Fitting a nanobody to ribosomal RNA small subunit methyltransferase D

A few exposed hydrophobic side chains surrounded by charged ones pose an awkward problem: a binder must cover the greasy patch while leaving the charges either paired or in water. This site on ribosomal RNA small subunit methyltransferase D was such a surface, with methionine, valine and leucine set among arginine, lysine and aspartate. All structures and binding effects described here were inferred by computation, and none was measured.

The target sequence: MNYATLMTPRPQERSVRIIGGKWRGRKIAFANGHSVRPTPSRIRETLFNWLQMDVVGARTLELFGGSGVLSFEALSRGALSADVVERDPRVSAAIEARRQELAADTVAVHTADASAWIRDATDVWDIVFVDPPFAESLLEPILQTLGPRVRAGGFVYAESAAPLPSEVIPGGFELHRQKRAASVHFALLRRQ

The starting nanobody: EVQLVESGGGLVQPGGSLRLSCTTSTSISNLRAAGWYRQAPGKQRELVASITSSGSTVYADSMKGRFTISRDNARNTVFLEMNNLTTEDTAVYYCNAKFPYSGPGYDDYWGQGTQVTVSS

In silico complex, binder last:
């Protein structure tokens, strides 16, 4: 029995399946917490259909890791690499465990606050996923900082509780796609 | 400017095989990613197979071990081996190659396409 087992309850494991690519059908178990809400398979299928011409060879960033399923789905479909940022160490450790199980050597998991992490970042990504907790009102501030971090012709995916107002779309981006699934709105922005 | 020249398309019987080649005008040793896409009349262009700089490959589900992507750096060529072809594989096949960025965008090149027709 290890020390972690004696000190904390084991998280309830839940899972989602990767829909397409080399890991199609693989289950991604994730740390149980009421704050972890993996993007549903219906939304992921739509998103990656929109991105099928762009995901191959992409460097991706997932700012609110959760399950990491967007990053693992992207890699399954031919993305080159993923950076995944998650502030909760238990959730981050679960993502790292899944990375190891998949032998996904080009995933880097960062245990950090997304707002602070992206403020200090100097890299440029092809596709950035932004799915913050809706109650924390983090979406607009983060979107307004992303211009330098997304290459020309690159994409930002955003999830929200309501349609994105046009003034929230940062300068240099255009709304490329948007859709609603139940109570979730999601959009794909393209950097000009 | 990088040019991609596809070859190897043509007419083939169901159950037959073809090998598509995509030759680049520059070295592919630093290729970020390459892929083969296809477009049948009235349909969207779809991924067939891809290979990254790390050597990772992805195939669309409908290819199910029938197709193999590979590359030959010495010849600056990316290949698609297609086996057990059916009439549903009839399409224009496009090569795509992505090179490391030389500026604020990325260098993303497409061939002109080569027709593959599977019919008896």
């Amino acid at each position: 029995m290890n020390y972690a087992t004696l000190m904390t309850p084991r998280p309830q494991e839940r899972s989602v399946r990767i829909i397409g690519g080399k890991w199609r059908g693989r289950k991604i178990a994730f740390a149980n917490g009421h704050s972890v809400r993996p993007t549903p398979s219906r939304i992921r299928e739509t998103l990656f259909n929109w991105l099928q011409m762009d995901v191959v060879g992409a460097r991706t960033l997932e700012l609110f890791g959760g399950s990491g399923v967007l990053s693992f789905e992207a890699l399954s479909r031919g993305a080159l690499s993923a950076d995944v940022v998650e502030r909760d160490p238990r959730v981050s450790a679960a993502i790292e465990a899944r990375r190891q199980e998949l032998a996904a050597d080009t995933v880097a998991v960062h245990t950090a606050d997304a707002s602070a992490w992206i403020r200090d970042a100097t890299d440029v990504w092809d596709i950035v996923f932004v799915d913050p907790p809706f109650a924390e009102s983090l979406l607009e501030p983060i979107l307004q900082t992303l211009g330098p971090r997304v290459r020309a012709g690159g994409f930002v995916y955003a999830e929200s509780a309501a349609p994105l107002p046009s003034e929230v779309i940062p300068g240099g981006f255009e709304l490329h796609r948007q859709k609603r699934a139940a109570s979730v709105h999601f959009a794909l922005l393209r950097r000009q | 400017e990088v040019q991609l020249v596809e070859s190897g398309g043509g007419l083939v019987q169901p159950g037959g095989s073809l090998r598509l080649s995509c030759t680049t005008s520059t070295s592919i040793s630093n290729l970020r990613a390459a892929g083969w896409y296809r477009q049948a009349p009235g349909k969207q262009r779809e991924l067939v197979a891809s290979i990254t700089s790390s050597g990772s490959t992805v195939y669309a589900d409908s290819m199910k071990g029938r197709f193999t992507i590979s590359r030959d750096n010495a010849r600056n060529t990316v290949f698609l081996e297609m086996n057990n072809l059916t009439t549903e594989d009839t399409a224009v096949y496009y090569c795509n190659a992505k090179f490391p960025y030389s500026g604020p965008g990325y260098d993303d090149y497409w061939g002109q396409g080569t027709q593959v027709t599977v019919s008896s």

Numbering runs sequentially along each chain, with no antibody scheme. In the starting model, binder framework residues Tyr37, Arg45 and Trp110 gathered around target Met53, while binder Ala33, Leu47 and Ser50 covered target Val56. Binder Arg32 and Asp61 formed salt bridges with target Asp126 and Arg24, respectively. Each mutant was made from, and compared with, the best design so far, called the reference.

V58F enlarged a CDR2 valine that rested against target Lys22 and Arg77. The mutant ranked lower and could not be placed confidently on the target. The space beside those long side chains probably suited a compact group better than a ring.

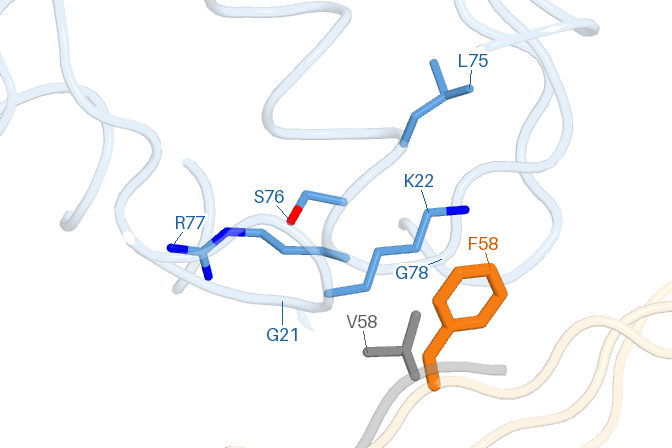
V58F, with the old side chain in gray, the new one in orange, and target residues including Lys22 and Arg77 in blue. Only one of the repeated predictions is pictured each time, with dashes for its possible hydrogen bonds; some don't hold up in repeat predictions, and the text doesn't count them.

G105D put an acid in place of a CDR3 glycine that grazed target Ala152. The ranking hardly moved, and glycine stayed. The aspartate only brushed target Arg151, forming no salt bridge despite the opposite charges.

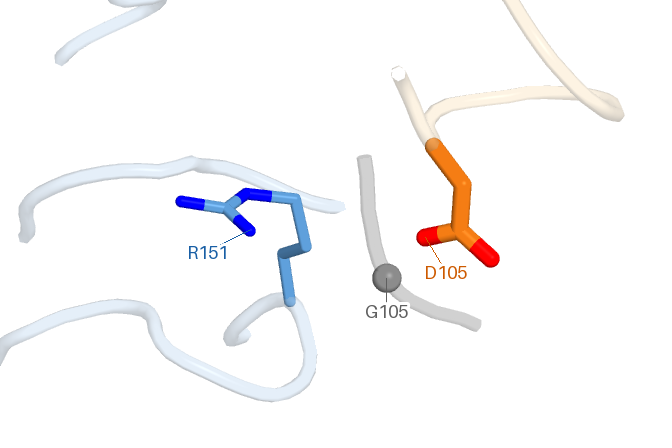
G105D beside target Arg151, with the old binder superimposed on the new pose.

S50W replaced the small CDR2 serine lying against target Val56. This mutant ranked far lower, and no reliable binding mode emerged. An indole was probably too large for a spot where the two surfaces already met closely.

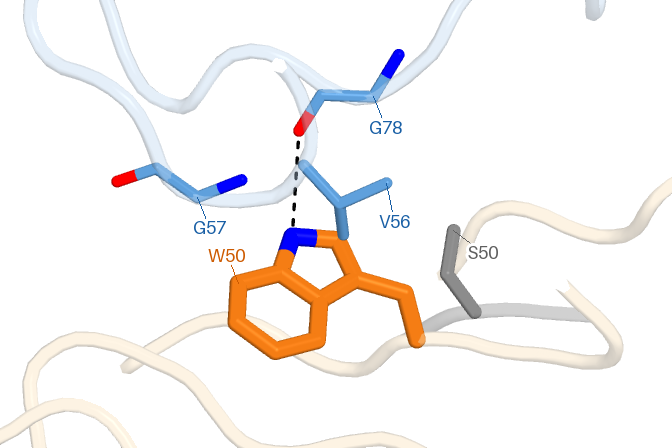
S50W with target Val56, Gly57 and Gly78.

T57K changed a CDR2 threonine that had only glancing contact with target Lys22. It ranked higher and became the reference. The new lysine found no lasting partner, but binder Thr52 now met target Leu80, while binder Leu47 left target Val56. Any benefit seemed indirect, perhaps a small shift in how CDR2 sat.

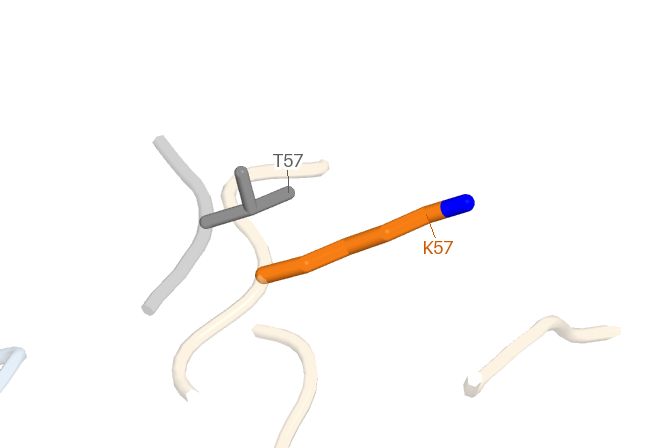
T57K, with no target residue near enough to show.

G105S returned to the CDR3 glycine, which now skimmed target Arg151. The mutant ranked level with the reference and was not kept. Serine did settle against that arginine, but the added contact apparently counted for little.

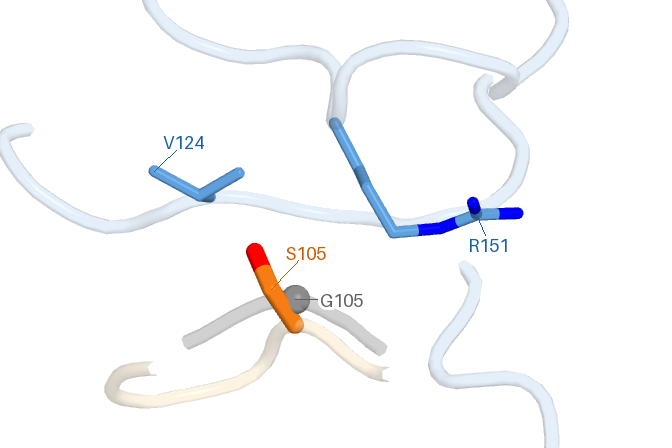
G105S with target Val124 and Arg151.

S50R exchanged the serine over target Val56 for a long, charged side chain. The result ranked far lower, and its placement was uncertain. Since tryptophan and arginine had fared alike, size was the likely common problem, with burial of a charge a possible further cost here.

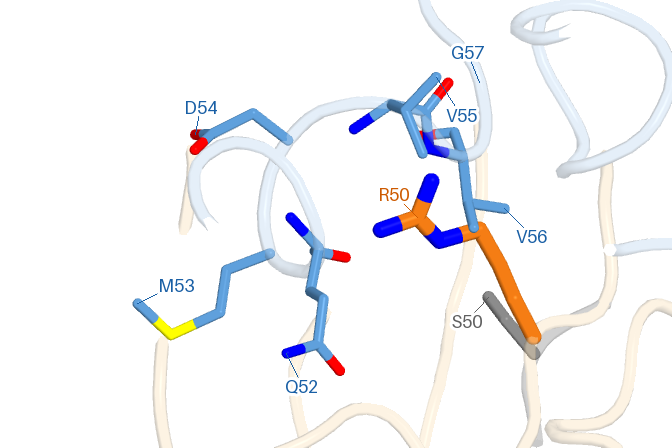
S50R superimposed on the earlier design's pose, with target Gln52 through Gly57.

K98V/Y106I altered two CDR3 residues. Binder Lys98 had hydrogen-bonded to the backbone of target Met53, and binder Tyr106 had lain against target Asp126 and Arg151, hydrogen-bonding to the latter. The pair ranked about the same and was not carried forward. The nanobody, however, sat differently, with both new side chains on target Arg90 and the isoleucine also on target Ala93 and Ala94. The tie therefore did not show that the old contacts were dispensable in the original arrangement.

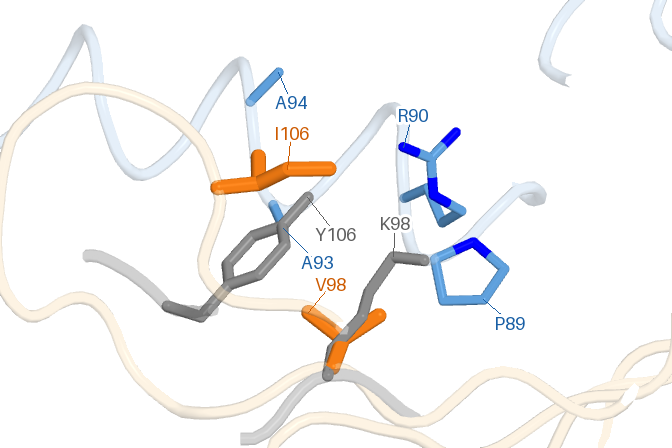
K98V/Y106I near target Arg90, Ala93 and Ala94, with the old binder superimposed on the new pose.

P104W replaced a CDR3 proline that leaned on target Val124. It ranked lower. Tryptophan reached target Thr122 and Asp123 as well as Val124, but binder Thr52 lost target Leu80. Accommodating the ring at this edge may have disturbed the fit elsewhere.

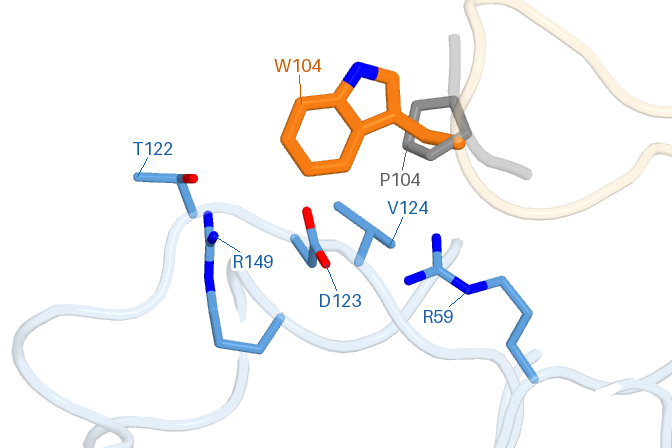
P104W with target residues including Thr122, Asp123 and Val124.

P100S removed another CDR3 proline, one without a persistent target contact. The mutant ranked higher, and P100S joined T57K in the reference. Serine had no steady partner either, yet binder Leu47 regained target Val56 and binder Ser56 again hydrogen-bonded to target Lys22. Meanwhile binder Leu47 and Lys98 lost hydrogen bonds to target Gln52 and Met53, and binder Thr52 left target Leu80. Freeing the backbone from proline's ring may have let CDR3 settle differently, though these mixed changes gave no clear explanation.

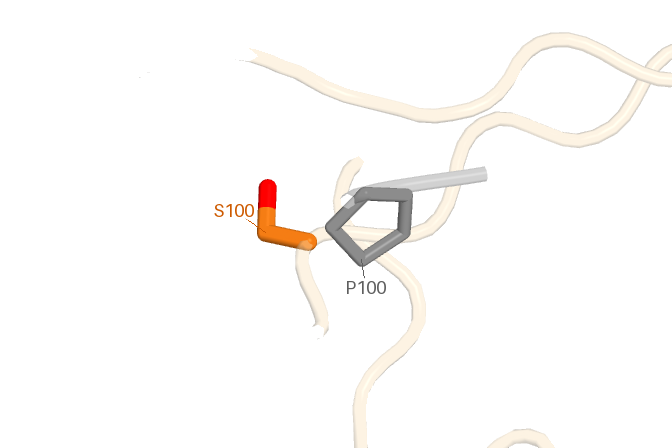
P100S, with no target residue within drawing range.

P104G took away the proline ring that touched target Val124. The ranking was essentially unchanged, so the reference stood. Glycine only grazed target Arg59 and Val124, suggesting that the proline's contact had been worth little.

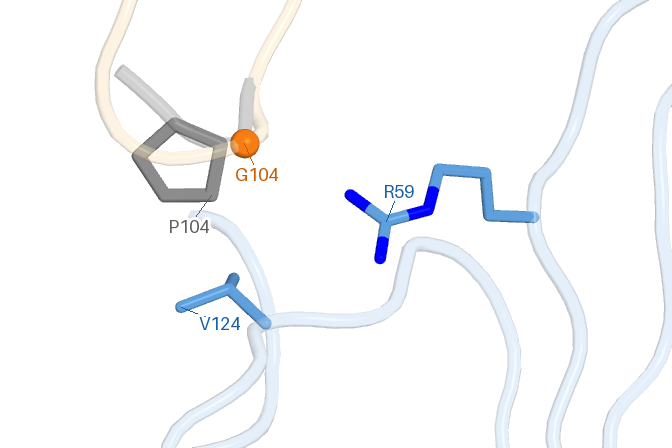
P104G with target Arg59 and Val124.

S53R lengthened a CDR2 serine that just reached target Leu80. This one ranked far lower. Arginine held no stable contact; elsewhere, the backbone of binder Leu47 gained a hydrogen bond to target Gln52, and binder Arg32 was no longer close to the like charge of target Arg59. Those changes did not account for the drop, though extra bulk or positive charge near a basic surface might have.

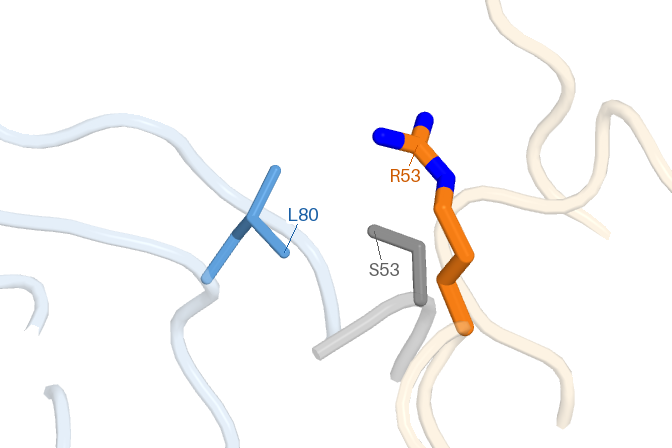
S53R with target Leu80.

S53N/Y106L changed that same serine beside target Leu80, along with the tyrosine that engaged target Asp126 and Arg151. The double mutant ranked lower. Asparagine found no steady partner, and leucine touched target Arg151 without the tyrosine's hydrogen bond. Binder Leu47 and Lys98 recovered their hydrogen bonds, but binder Leu47 and Ser56 lost target Val56 and Lys22. Losing the aromatic ring and hydroxyl was a plausible cost, although neither mutation could be blamed alone.

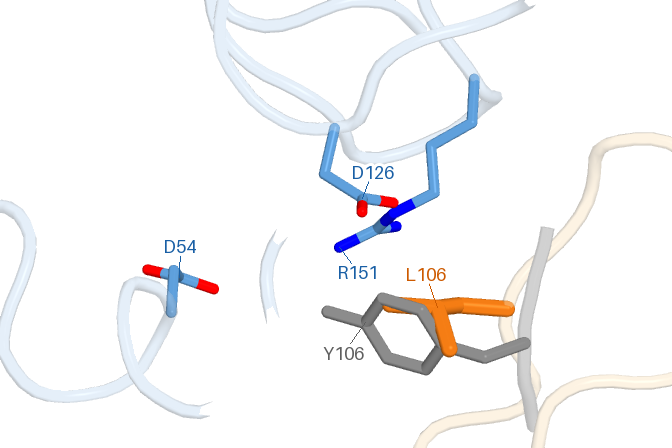
Y106L with target Asp54, Asp126 and Arg151.

I28L/D108S changed residues in CDR1 and CDR3, neither in regular contact with the target. It ranked higher, and both mutations entered the reference. The new side chains also stayed off the interface, while binder Lys98 regained its hydrogen bond to the backbone of target Met53. Altered loop shape or the loss of an acid might have helped position that lysine, but the two effects could not be separated.

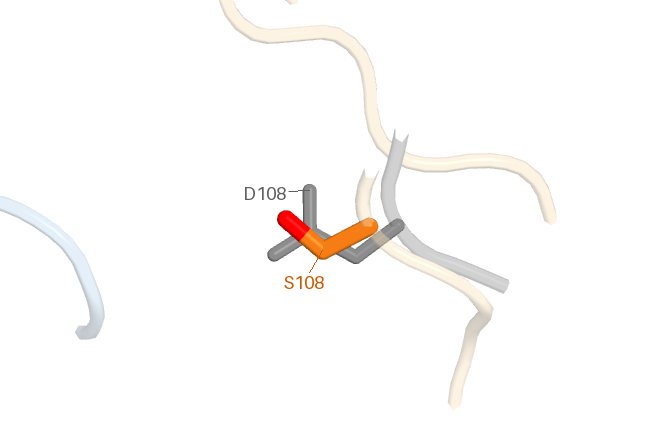
D108S, with no target residue close enough to appear.

S56T/V58N altered the CDR2 serine that hydrogen-bonded to target Lys22 and the valine that lay against target Lys22 and Arg77. Together they ranked lower. Threonine touched the lysine without that bond, while asparagine contacted the lysine and bonded to its backbone but lost the arginine. The new bond apparently did not repay what the pair gave up.

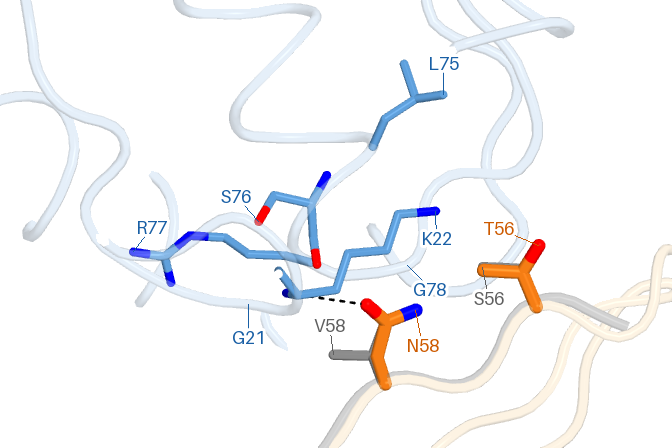
S56T/V58N with target residues including Lys22 and Arg77.

A33Q/P104L replaced the CDR1 alanine over target Val56 and the proline on target Val124. The mutant ranked far lower and yielded no trustworthy pose. Crowding of target Val56 by glutamine would have echoed the results at binder position 50, but bulk at position 104 had also ranked lower, so either mutation could have contributed.

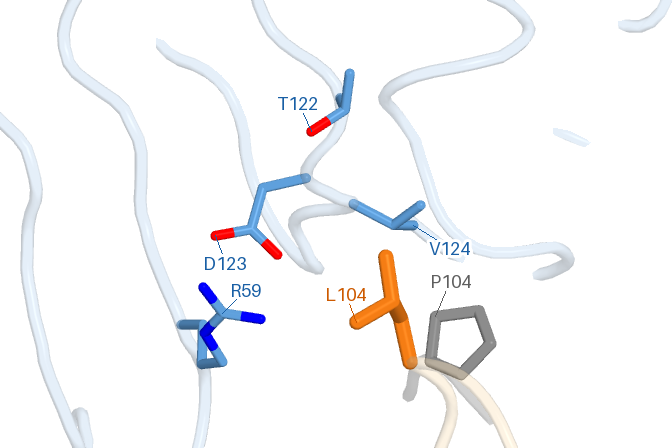
P104L superimposed on the earlier design's pose, with target Arg59, Thr122, Asp123 and Val124.

Y101T/P104G trimmed a CDR3 tyrosine, which by now had lost its initial contact with target Arg151, and the proline on target Val124. The pair ranked higher and became the reference. Threonine had no consistent contact, glycine lightly touched target Arg59 and Val124, and the close approach of like charges between binder Arg32 and target Arg59 disappeared. Because P104G alone had been neutral in an earlier background, the gain plausibly involved Y101T or the combination, perhaps through a reshaped loop.

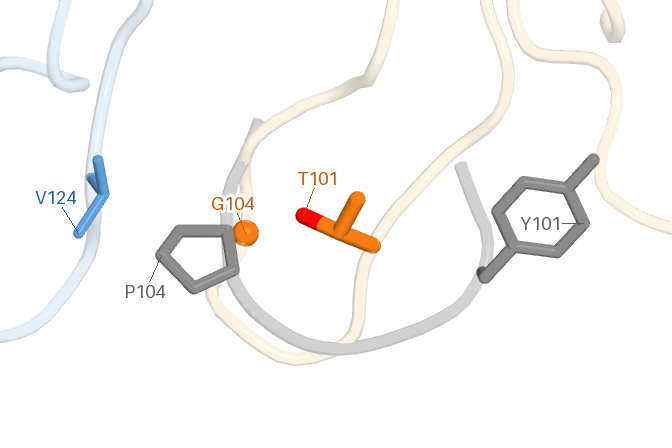
Y101T/P104G with target Val124.

That mutant was the best overall, carrying I28L/T57K/P100S/Y101T/P104G/D108S. It ranked far higher than the starting nanobody, and its interface was predicted with confidence.

The final sequence: EVQLVESGGGLVQPGGSLRLSCTTSTSLSNLRAAGWYRQAPGKQRELVASITSSGSKVYADSMKGRFTISRDNARNTVFLEMNNLTTEDTAVYYCNAKFSTSGGGYDSYWGQGTQVTVSS

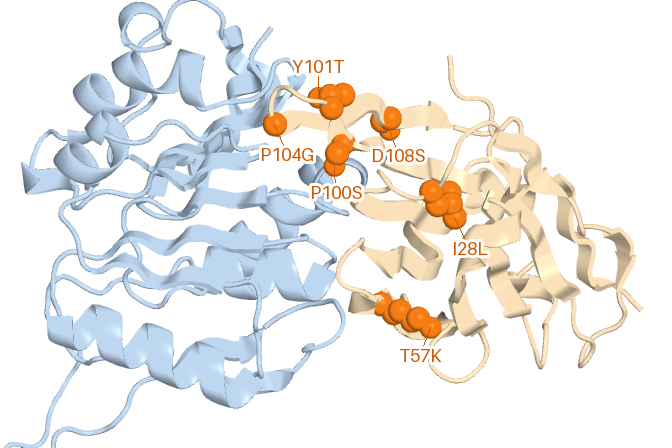
The whole final complex, with the target in pale blue, the binder in pale orange, and side chains that differ from the start as orange spheres.

The predictions favored a binder that covered target Met53 with Tyr37, Arg45 and Trp110, and target Val56 with Leu47 and the small side chains of Ala33 and Ser50. Around that center, the modelled interface paired binder Arg32 with target Asp126 and binder Asp61 with target Arg24, while binder Thr52 met target Leu80 and binder Lys98 bonded to the backbone of target Met53 and Val56. Many of these positions were never varied, so their roles rested on contacts alone. The rankings were also consistent with keeping a small hydroxyl at binder position 56 for target Lys22, a compact hydrophobe at 58 for target Lys22 and Arg77, and tyrosine at 106 for target Asp126 and Arg151.

The predictions disfavored large side chains at binder positions 50, 58 and 104, arginine at 53, and possibly added bulk at 33. They favored keeping the close-fitting center intact and adjusting loop residues with little or only peripheral contact, especially toward smaller, less constrained residues in CDR3.